# Designing a minibinder against a CBS domain-containing protein

The site on this CBS domain-containing protein posed a problem of mixed chemistry. Its helices presented methionine, leucine, valine and alanine side chains close to glutamate, glutamine and lysine. Covering nonpolar surface is generally favorable, but taking water from the polar groups beside it carries a cost.

Target sequence: MRCPACHGDEQDEDEQDEQGVSMMNRATPNIVRDIMSRDCYRVSPNASITTLAKGLALHRLPGAPVVDDADRLIGFISEQDVMGRVLDSIYHDDEAPLVKEMMRHEVLSVSPNKSITDLAQEMLGPKPKIYPVVEQQRLIGIVTRRDILVALLAMRRH

Starting binder sequence: DISDAFSDEDMAALPYLDDDEFEDYFEKFIEAFTSLIAKNGIGSLSKEEKERFRRFYSKFQKERERRLRRRRR

Backbone model:
Amino acid sequence: MRCPACHGDEQDEDEQDEQGVSMMNRATPNIVRDIMSRDCYRVSPNASITTLAKGLALHRLPGAPVVDDADRLIGFISEQDVMGRVLDSIYHDDEAPLVKEMMRHEVLSVSPNKSITDLAQEMLGPKPKIYPVVEQQRLIGIVTRRDILVALLAMRRH
Amino acid sequence: DISDAFSDEDMAALPYLDDDEFEDYFEKFIEAFTSLIAKNGIGSLSKEEKERFRRFYSKFQKERERRLRRRRR
Repeated sequence: MRCPACHGDEQDEDEQDEQGVSMMNRATPNIVRDIMSRDCYRVSPNASITTLAKGLALHRLPGAPVVDDADRLIGFISEQDVMGRVLDSIYHDDEAPLVKEMMRHEVLSVSPNKSITDLAQEMLGPKPKIYPVVEQQRLIGIVTRRDILVALLAMRRH
Repeated sequence: DISDAFSDEDMAALPYLDDDEFEDYFEKFIEAFTSLIAKNGIGSLSKEEKERFRRFYSKFQKERERRLRRRRR
């Protein structure tokens, strides 16, 4: 039994500003492409750690995908990676390390066609809170735990 | 300002946080470090600041490990 107040309030306000197709099937997100952030912060392997820290702080991100000049995903680097390396090296000279010297080369990424519910299940464990979205080896976005939560709530209303 | 946000008393209180509170607090600690690097660069951190961050980071890591072991039982 569903109360009328809990139901979505207007069925005629489907996303009419999208090319009409969305009014049929796209009101509820299903796959990562539907919810990913396309213009995400990404970093060069040749960036300094200070440049990386500024980008992460500005965007309030726990980590960033590392891409080459062709936007291919080649690594990932997190705030915790930076902290661990800098703190382990506190007795070294003032050489500022580059992102490529610290990044992880084995990156957990997802397809834009990945099911939101399947990804949500995978993120329940000790998994990254942020996944690069990759299509044909190119970084096309990111999806976060928060993105997944919001999407799951939207799916429950339908 | 790390000395205002994180203290030895705060570290002693870690075991009493619930899991969500603990993870949120750990994330804020890591964000504080990143913000300091962003503002001042790596070369401007004093040895004392680095050692303080290292000491607290170790306490966070040990507590996280303890919680993971308890959850697997």

All structures and effects on binding were computed with a model, and none was measured.

The binder initially used its second and third helices and the loop between them. Its Phe29, Phe33, Phe53 and Tyr57 covered a patch formed by target Met83, Val86 and Leu87, while its Ile30 and Thr34 met target Glu79. Every replacement was made in the binder, on the current lead, meaning the best design up to that point.

1. The first variant had alanine in place of Ser35, threonine in place of Tyr57 and lysine in place of Arg72. It underperformed the starting design severely in silico, and could not be placed reliably on the target. Tyr57 had hydrogen-bonded to target Gln80 and lain against Met83 and Leu87, a span that threonine probably could not cover. The other replaced residues had made little or no contact, leaving the tyrosine's loss the likeliest cause.

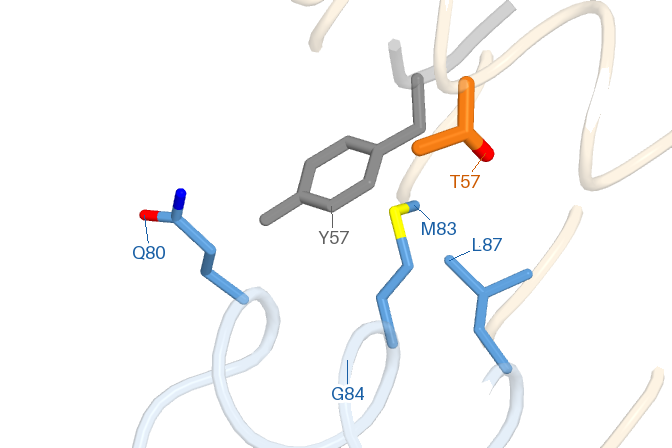
Threonine (orange) in place of binder Tyr57 (gray), with target Gln80, Met83, Gly84 and Leu87 in blue. In every panel, a dashed line is a polar contact in that particular model; only those that persist from model to model count as bonds in the text.

2. With leucine in place of Ala38, the binder was far less likely to bind, by the model. The alanine's methyl group had rested against target Ala53 and Lys54. No dependable complex emerged with leucine, suggesting that the helices approached too closely here to admit a larger side chain.

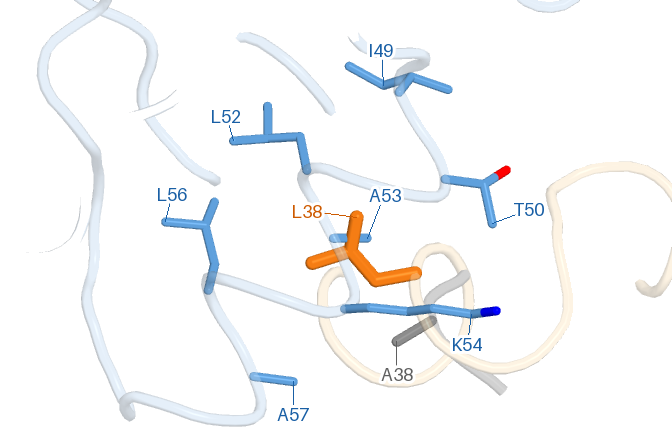
Leucine in place of binder Ala38, overlaid on the earlier pose beside target Ala53, Lys54 and Ala57.

3. Leucine in place of Phe33, valine in place of Thr34 and lysine in place of Arg54 made the modelled interface deteriorate sharply, leaving the binder's position uncertain. Phe33 had spanned target Met83, Val86 and Leu87, Thr34 had hydrogen-bonded to target Glu79, and Arg54 had leaned on target Leu87. A ring, a hydroxyl and a guanidinium group disappeared together, so their contributions could not be separated.

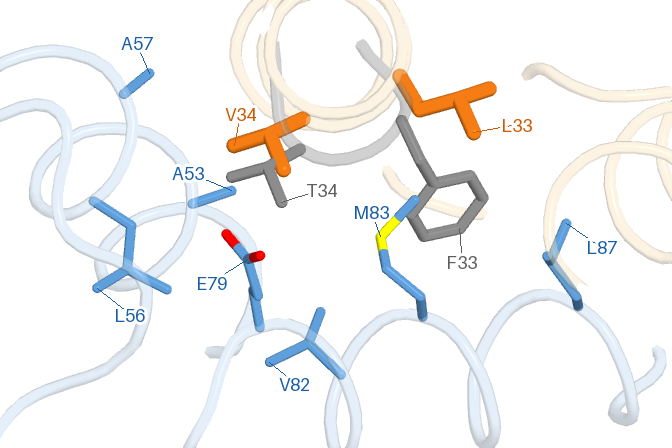
Valine in place of binder Thr34 and leucine in place of Phe33, near target Ala53, Glu79, Met83 and Leu87.

4. A variant with isoleucine in place of Phe29 underperformed in silico. The ring had packed against target Met83, which isoleucine only grazed. Binder Phe26, Ile30 and Tyr57 picked up contacts, although Tyr57 lost target Leu87. Methionine often associates well with aromatic rings, and the rearranged packing apparently did not compensate.

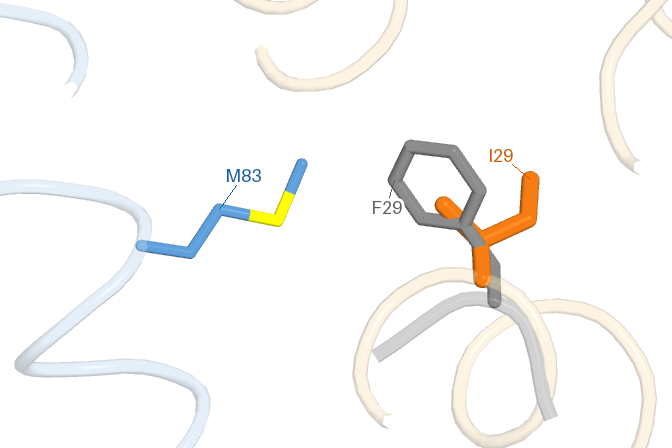
Isoleucine in place of binder Phe29, beside target Met83.

5. With leucine in place of Gln61, the modelled interface improved, and this variant became the current lead. Both side chains, on the third helix, merely brushed target Gln80, so the contacts did not explain the gain. Leucine's strong preference for helices may have contributed.

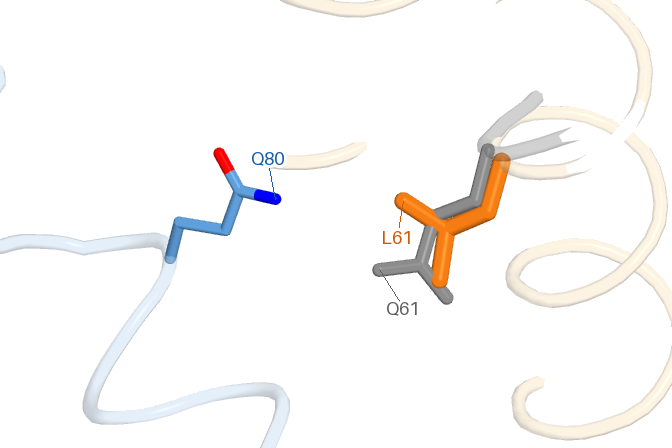
Leucine in place of binder Gln61, beside target Gln80.

6. Leucine in place of Lys50 was predicted to be tolerated, with no clear gain, and was not carried forward. Lysine had skimmed target Val86, Leu87 and Tyr91, and leucine lay just as loosely by Leu87 and Ile90. Binder Ile42 also lost contact with target Ala96. Exchanging one glancing contact for another seemed to matter little.

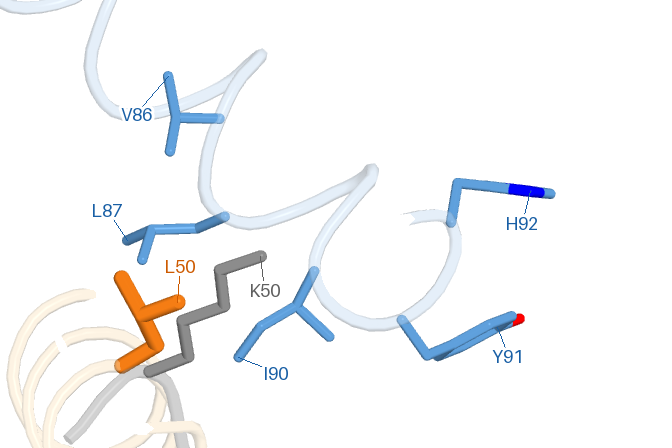
Leucine in place of binder Lys50, near target Val86, Leu87, Ile90 and Tyr91.

7. Lysine in place of Glu31, isoleucine in place of Phe33 and tyrosine in place of Lys50 were together predicted to be very damaging. Lys31 turned a like-charge approach to target Glu79 into a salt bridge, and Tyr50 hydrogen-bonded to target Asp88. However, the binder shifted, Ile33 made no lasting contact, and binder Phe29, Thr34 and Ile37 lost packing. The new polar pairings apparently could not offset a disrupted nonpolar center.

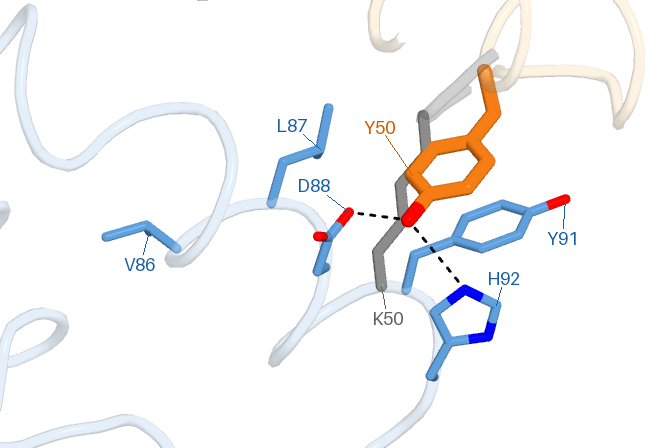
Tyrosine in place of binder Lys50, near target Leu87, Asp88, Tyr91 and His92.

8. The next variant had proline in place of Ser7, leucine in place of Ile30 and glutamine in place of Arg64. It outperformed the current lead in silico and succeeded it, with all three replacements kept. Position 30 exchanged packing against target Glu79 for Met83 while retaining Gln80, and binder Phe33 reached target Val82. Position 7 stayed off the target and position 64 only grazed it, making Leu30's nonpolar fit a plausible but unisolated explanation.

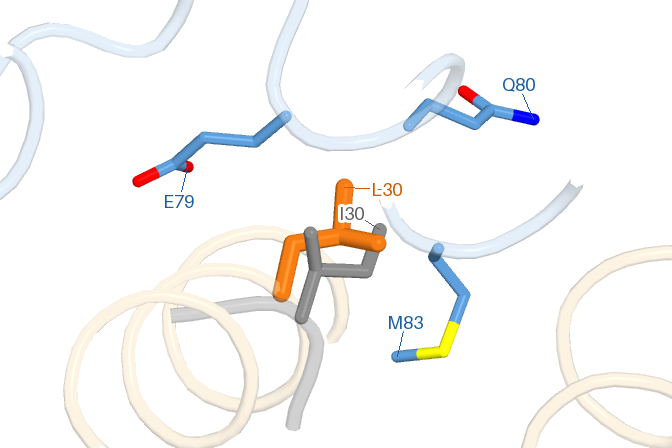
Leucine in place of binder Ile30, with target Glu79, Gln80 and Met83.

9. Glutamine in place of Phe26 left the binder less likely to bind, by the model. In the current lead the ring rested on target Gln80, whereas glutamine found no steady partner, and binder Phe33 lost target Val82. Even a polar target residue has surface to pack against, and the broad ring probably covered it better.

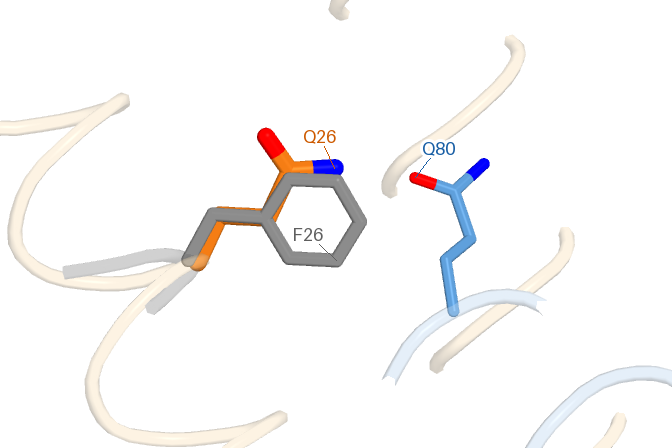
Glutamine in place of binder Phe26, beside target Gln80.

10. With aspartate in place of Glu27 and glutamine in place of Ala38, the modelled interface deteriorated greatly, and no trustworthy arrangement remained. Shortening Glu27 could have strained its salt bridge to target Lys129. Glutamine could have crowded target Ala53 and Lys54, an interpretation consistent with the result for leucine alone at position 38.

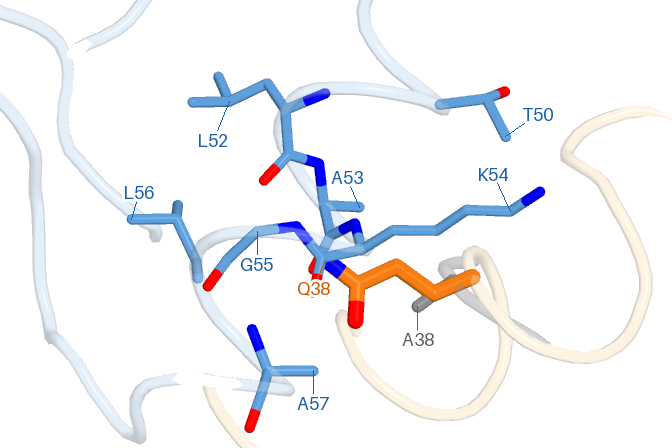
Glutamine in place of binder Ala38, overlaid on the earlier pose near target Ala53, Lys54 and Ala57.

11. A variant carrying glutamine in place of Leu30 and phenylalanine in place of Glu51 underperformed in silico. Gln30 still met target Gln80 and Met83 and added Glu79, to which binder Thr34 gained a hydrogen bond. Position 51 had no steady contact in either form. The cost may have come from partly burying a polar amide beside the methionine.

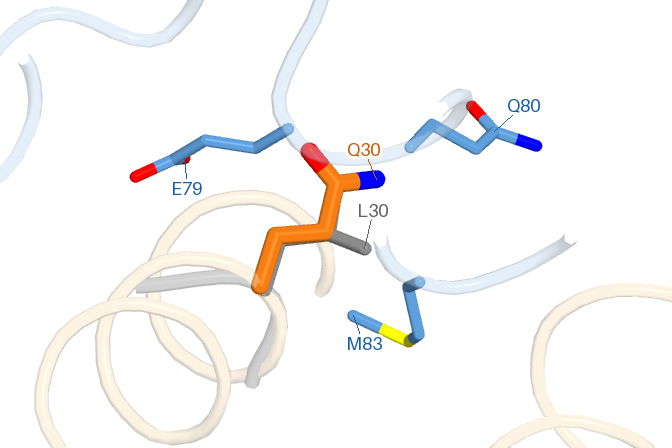
Glutamine in place of binder Leu30, with target Glu79, Gln80 and Met83.

12. Leucine in place of Gly41 together with serine in place of Tyr57 was predicted to be severely damaging, and the model could not settle on a complex. Serine was presumably too small to reproduce the tyrosine's coverage of target Gln80, Met83, Gly84 and Leu87. Gly41 had scarcely touched target Thr50, but its flexible backbone may have helped the binder's loop turn.

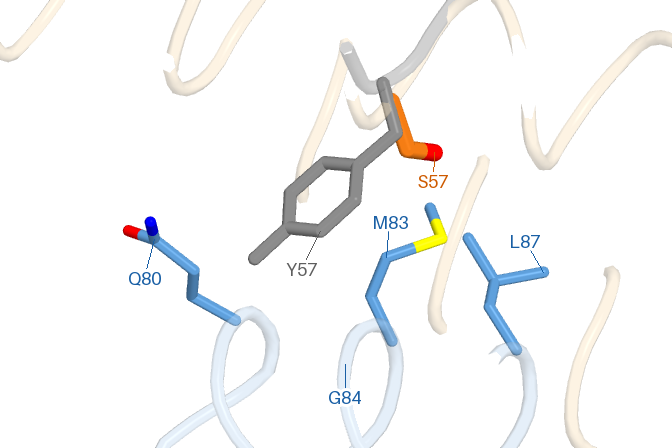
Serine in place of binder Tyr57, overlaid on the earlier pose with target Gln80, Met83, Gly84 and Leu87.

13. With asparagine in place of Phe26, methionine in place of Glu51 and valine in place of Leu68, the modelled interface deteriorated. The smaller residues at positions 26 and 68 lost their respective contacts with target Gln80 and Pro126, while position 51 remained uninvolved. This echoed the earlier removal of the Phe26 ring, although either loss could have contributed.

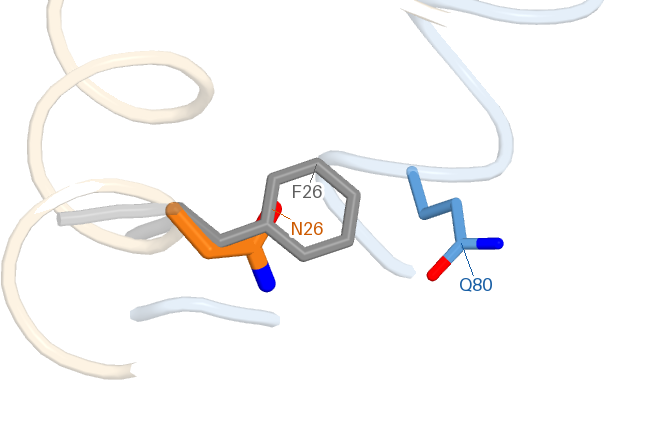
Asparagine in place of binder Phe26, beside target Gln80.

14. Leucine in place of Gly41 and threonine in place of Gln64 made binding much less likely, by the model. Their light contacts with target Thr50 and Gln80 vanished. Binder Tyr57 gained a hydrogen bond to the backbone of target Gln80, but binder Phe33 and Ile42 lost target Val82 and Val86, respectively. Since Ile42 directly followed the replaced glycine, a distorted loop was a reasonable suspect.

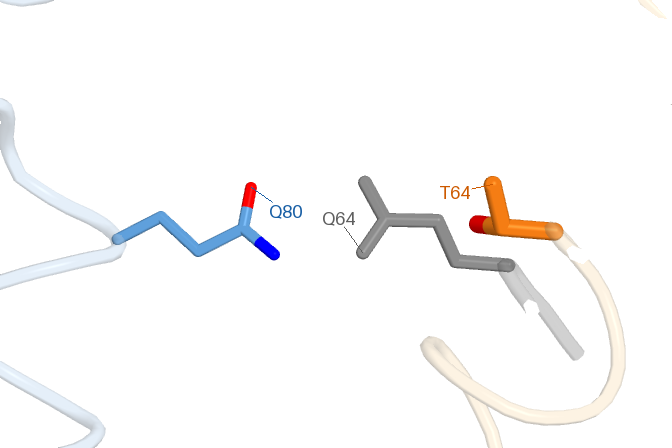
Threonine in place of binder Gln64, beside target Gln80.

15. Another variant combined lysine in place of Phe33, isoleucine in place of Glu51 and leucine in place of Tyr57. It underperformed by a wide margin in silico and had no reliable placement. Lysine brought a charge to a position that had faced target Val82, Met83 and Val86, while leucine lacked the flat ring that had reached from target Gop80 to Leu87. Either change might have sufficed.

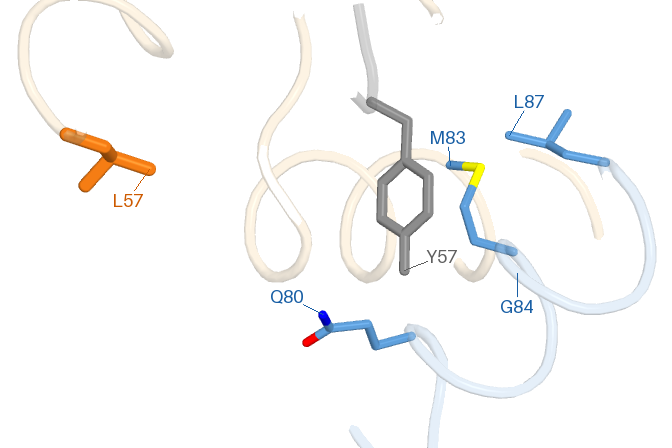
Leucine in place of binder Tyr57, overlaid on the earlier pose with target Gln80, Met83, Gly84 and Leu87.

16. Aspartate in place of Glu23, serine in place of Leu30 and methionine in place of Phe33 were predicted to be highly damaging, leaving the binding geometry unresolved. Glu23 had only skirted target Lys129 and Arg145, but Leu30 and Phe33 had both pressed against target Met83. A small polar residue and a flexible chain probably enclosed it poorly.

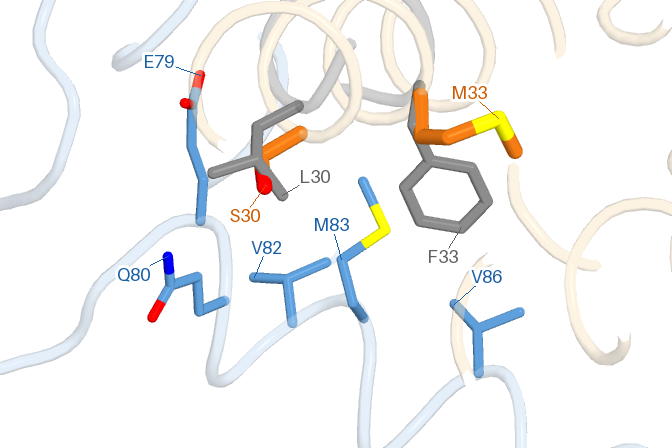
Methionine in place of binder Phe33 and serine in place of Leu30, near target Gln80, Val82, Met83 and Val86.

17. With methionine in place of Leu30, leucine in place of Lys50 and asparagine in place of Arg54, the modelled interface deteriorated steeply, and no convincing complex formed. Leu50 had been tolerated alone, which directed suspicion to the others. Asparagine may have been too short to reach target Leu87 as arginine had, and methionine may have fitted target Gln80 and Met83 less snugly.

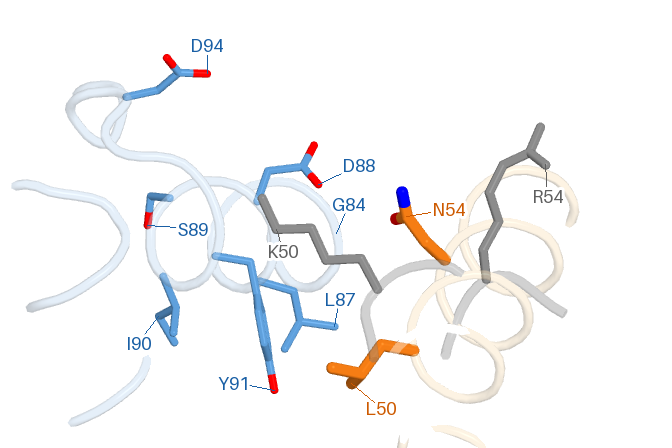
Leucine in place of binder Lys50 and asparagine in place of Arg54, near target Leu87, Asp88 and Ile90.

18. A variant with alanine in place of Phe29, valine in place of Ile42 and arginine in place of Tyr57 was far less likely to bind, by the model, and its orientation was uncertain. It removed two rings from around target Met83 and shortened the loop residue that had touched target Val86 and Ala96. Lost nonpolar coverage was the probable cause, though no single replacement could be blamed.

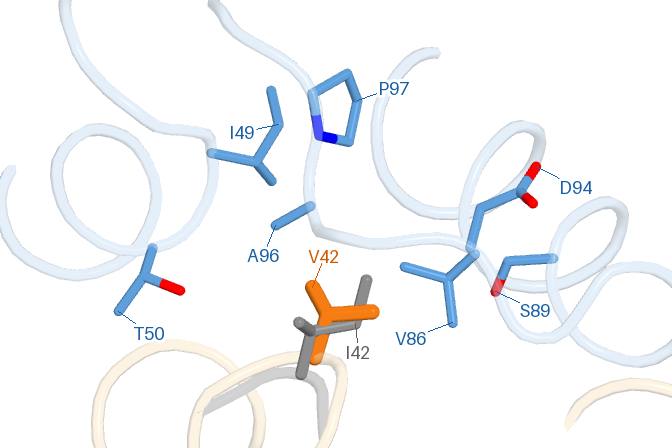
Valine in place of binder Ile42, near target Ile49, Val86 and Ala96.

19. Isoleucine in place of Thr34 and leucine in place of Lys50 were predicted to be advantageous, and both were kept. Ile34 retained packing against target Ala53 and Glu79 and added Val82, while Leu50 settled onto target Leu87 and Ile90. Binder Phe53 gained target Met83, although Phe33 lost Val82. Binder Glu27 lost its salt bridge to target Lys129 and, with Glu31, lay near the like-charged target Glu79. Broader nonpolar packing apparently outweighed these costs. Leu50's earlier neutrality pointed toward Ile34 or the combination, but Ile34 was never tested alone.

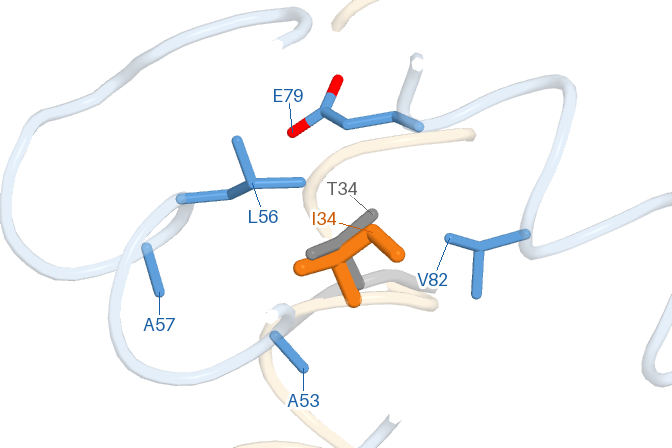
Isoleucine in place of binder Thr34, with target Ala53, Glu79 and Val82.

Variant 19 was the best design overall and far outperformed the start in silico, with a confidently modelled interface. It carried Pro7, Leu30, Ile34, Leu50, Leu61 and Gln64.

Final binder sequence: DISDAFPDEDMAALPYLDDDEFEDYFEKFLEAFISLIAKNGIGSLSKEELERFRRFYSKFLKEQERRLRRRRR

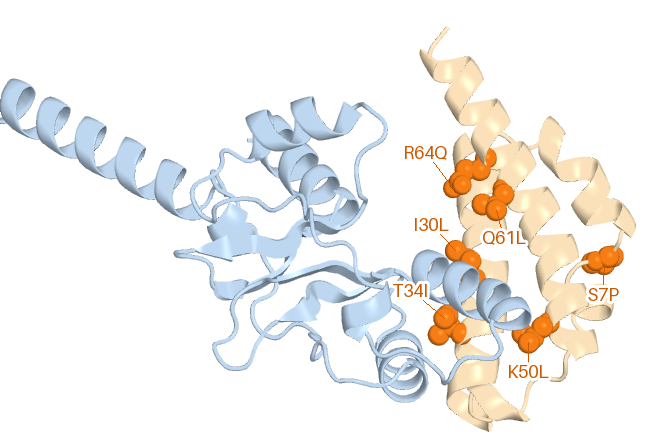
The final complex, with the target pale blue, the binder pale orange and side chains that differ from the start as orange spheres.

The predictions favored a binder that covered target Met83, Val86 and Leu87 with aromatic residues, notably Phe29, Phe33 and Tyr57, the last also hydrogen-bonding to target Gln80. Around these, they favored binder Phe26 against target Gln80, leucine at position 30 and a long side chain at 54. Isoleucine at binder position 34 paired with leucine at 50 extended the coverage to target Val82 and Ile90. Small residues also appeared to matter, namely binder Ala38 against target Ala53 and Lys54 and, less certainly, Gly41 in the binder's loop.

The predictions argued against adding bulk at position 38, shrinking the central rings, placing polar side chains against target Met83, or gaining salt bridges at the expense of nonpolar packing.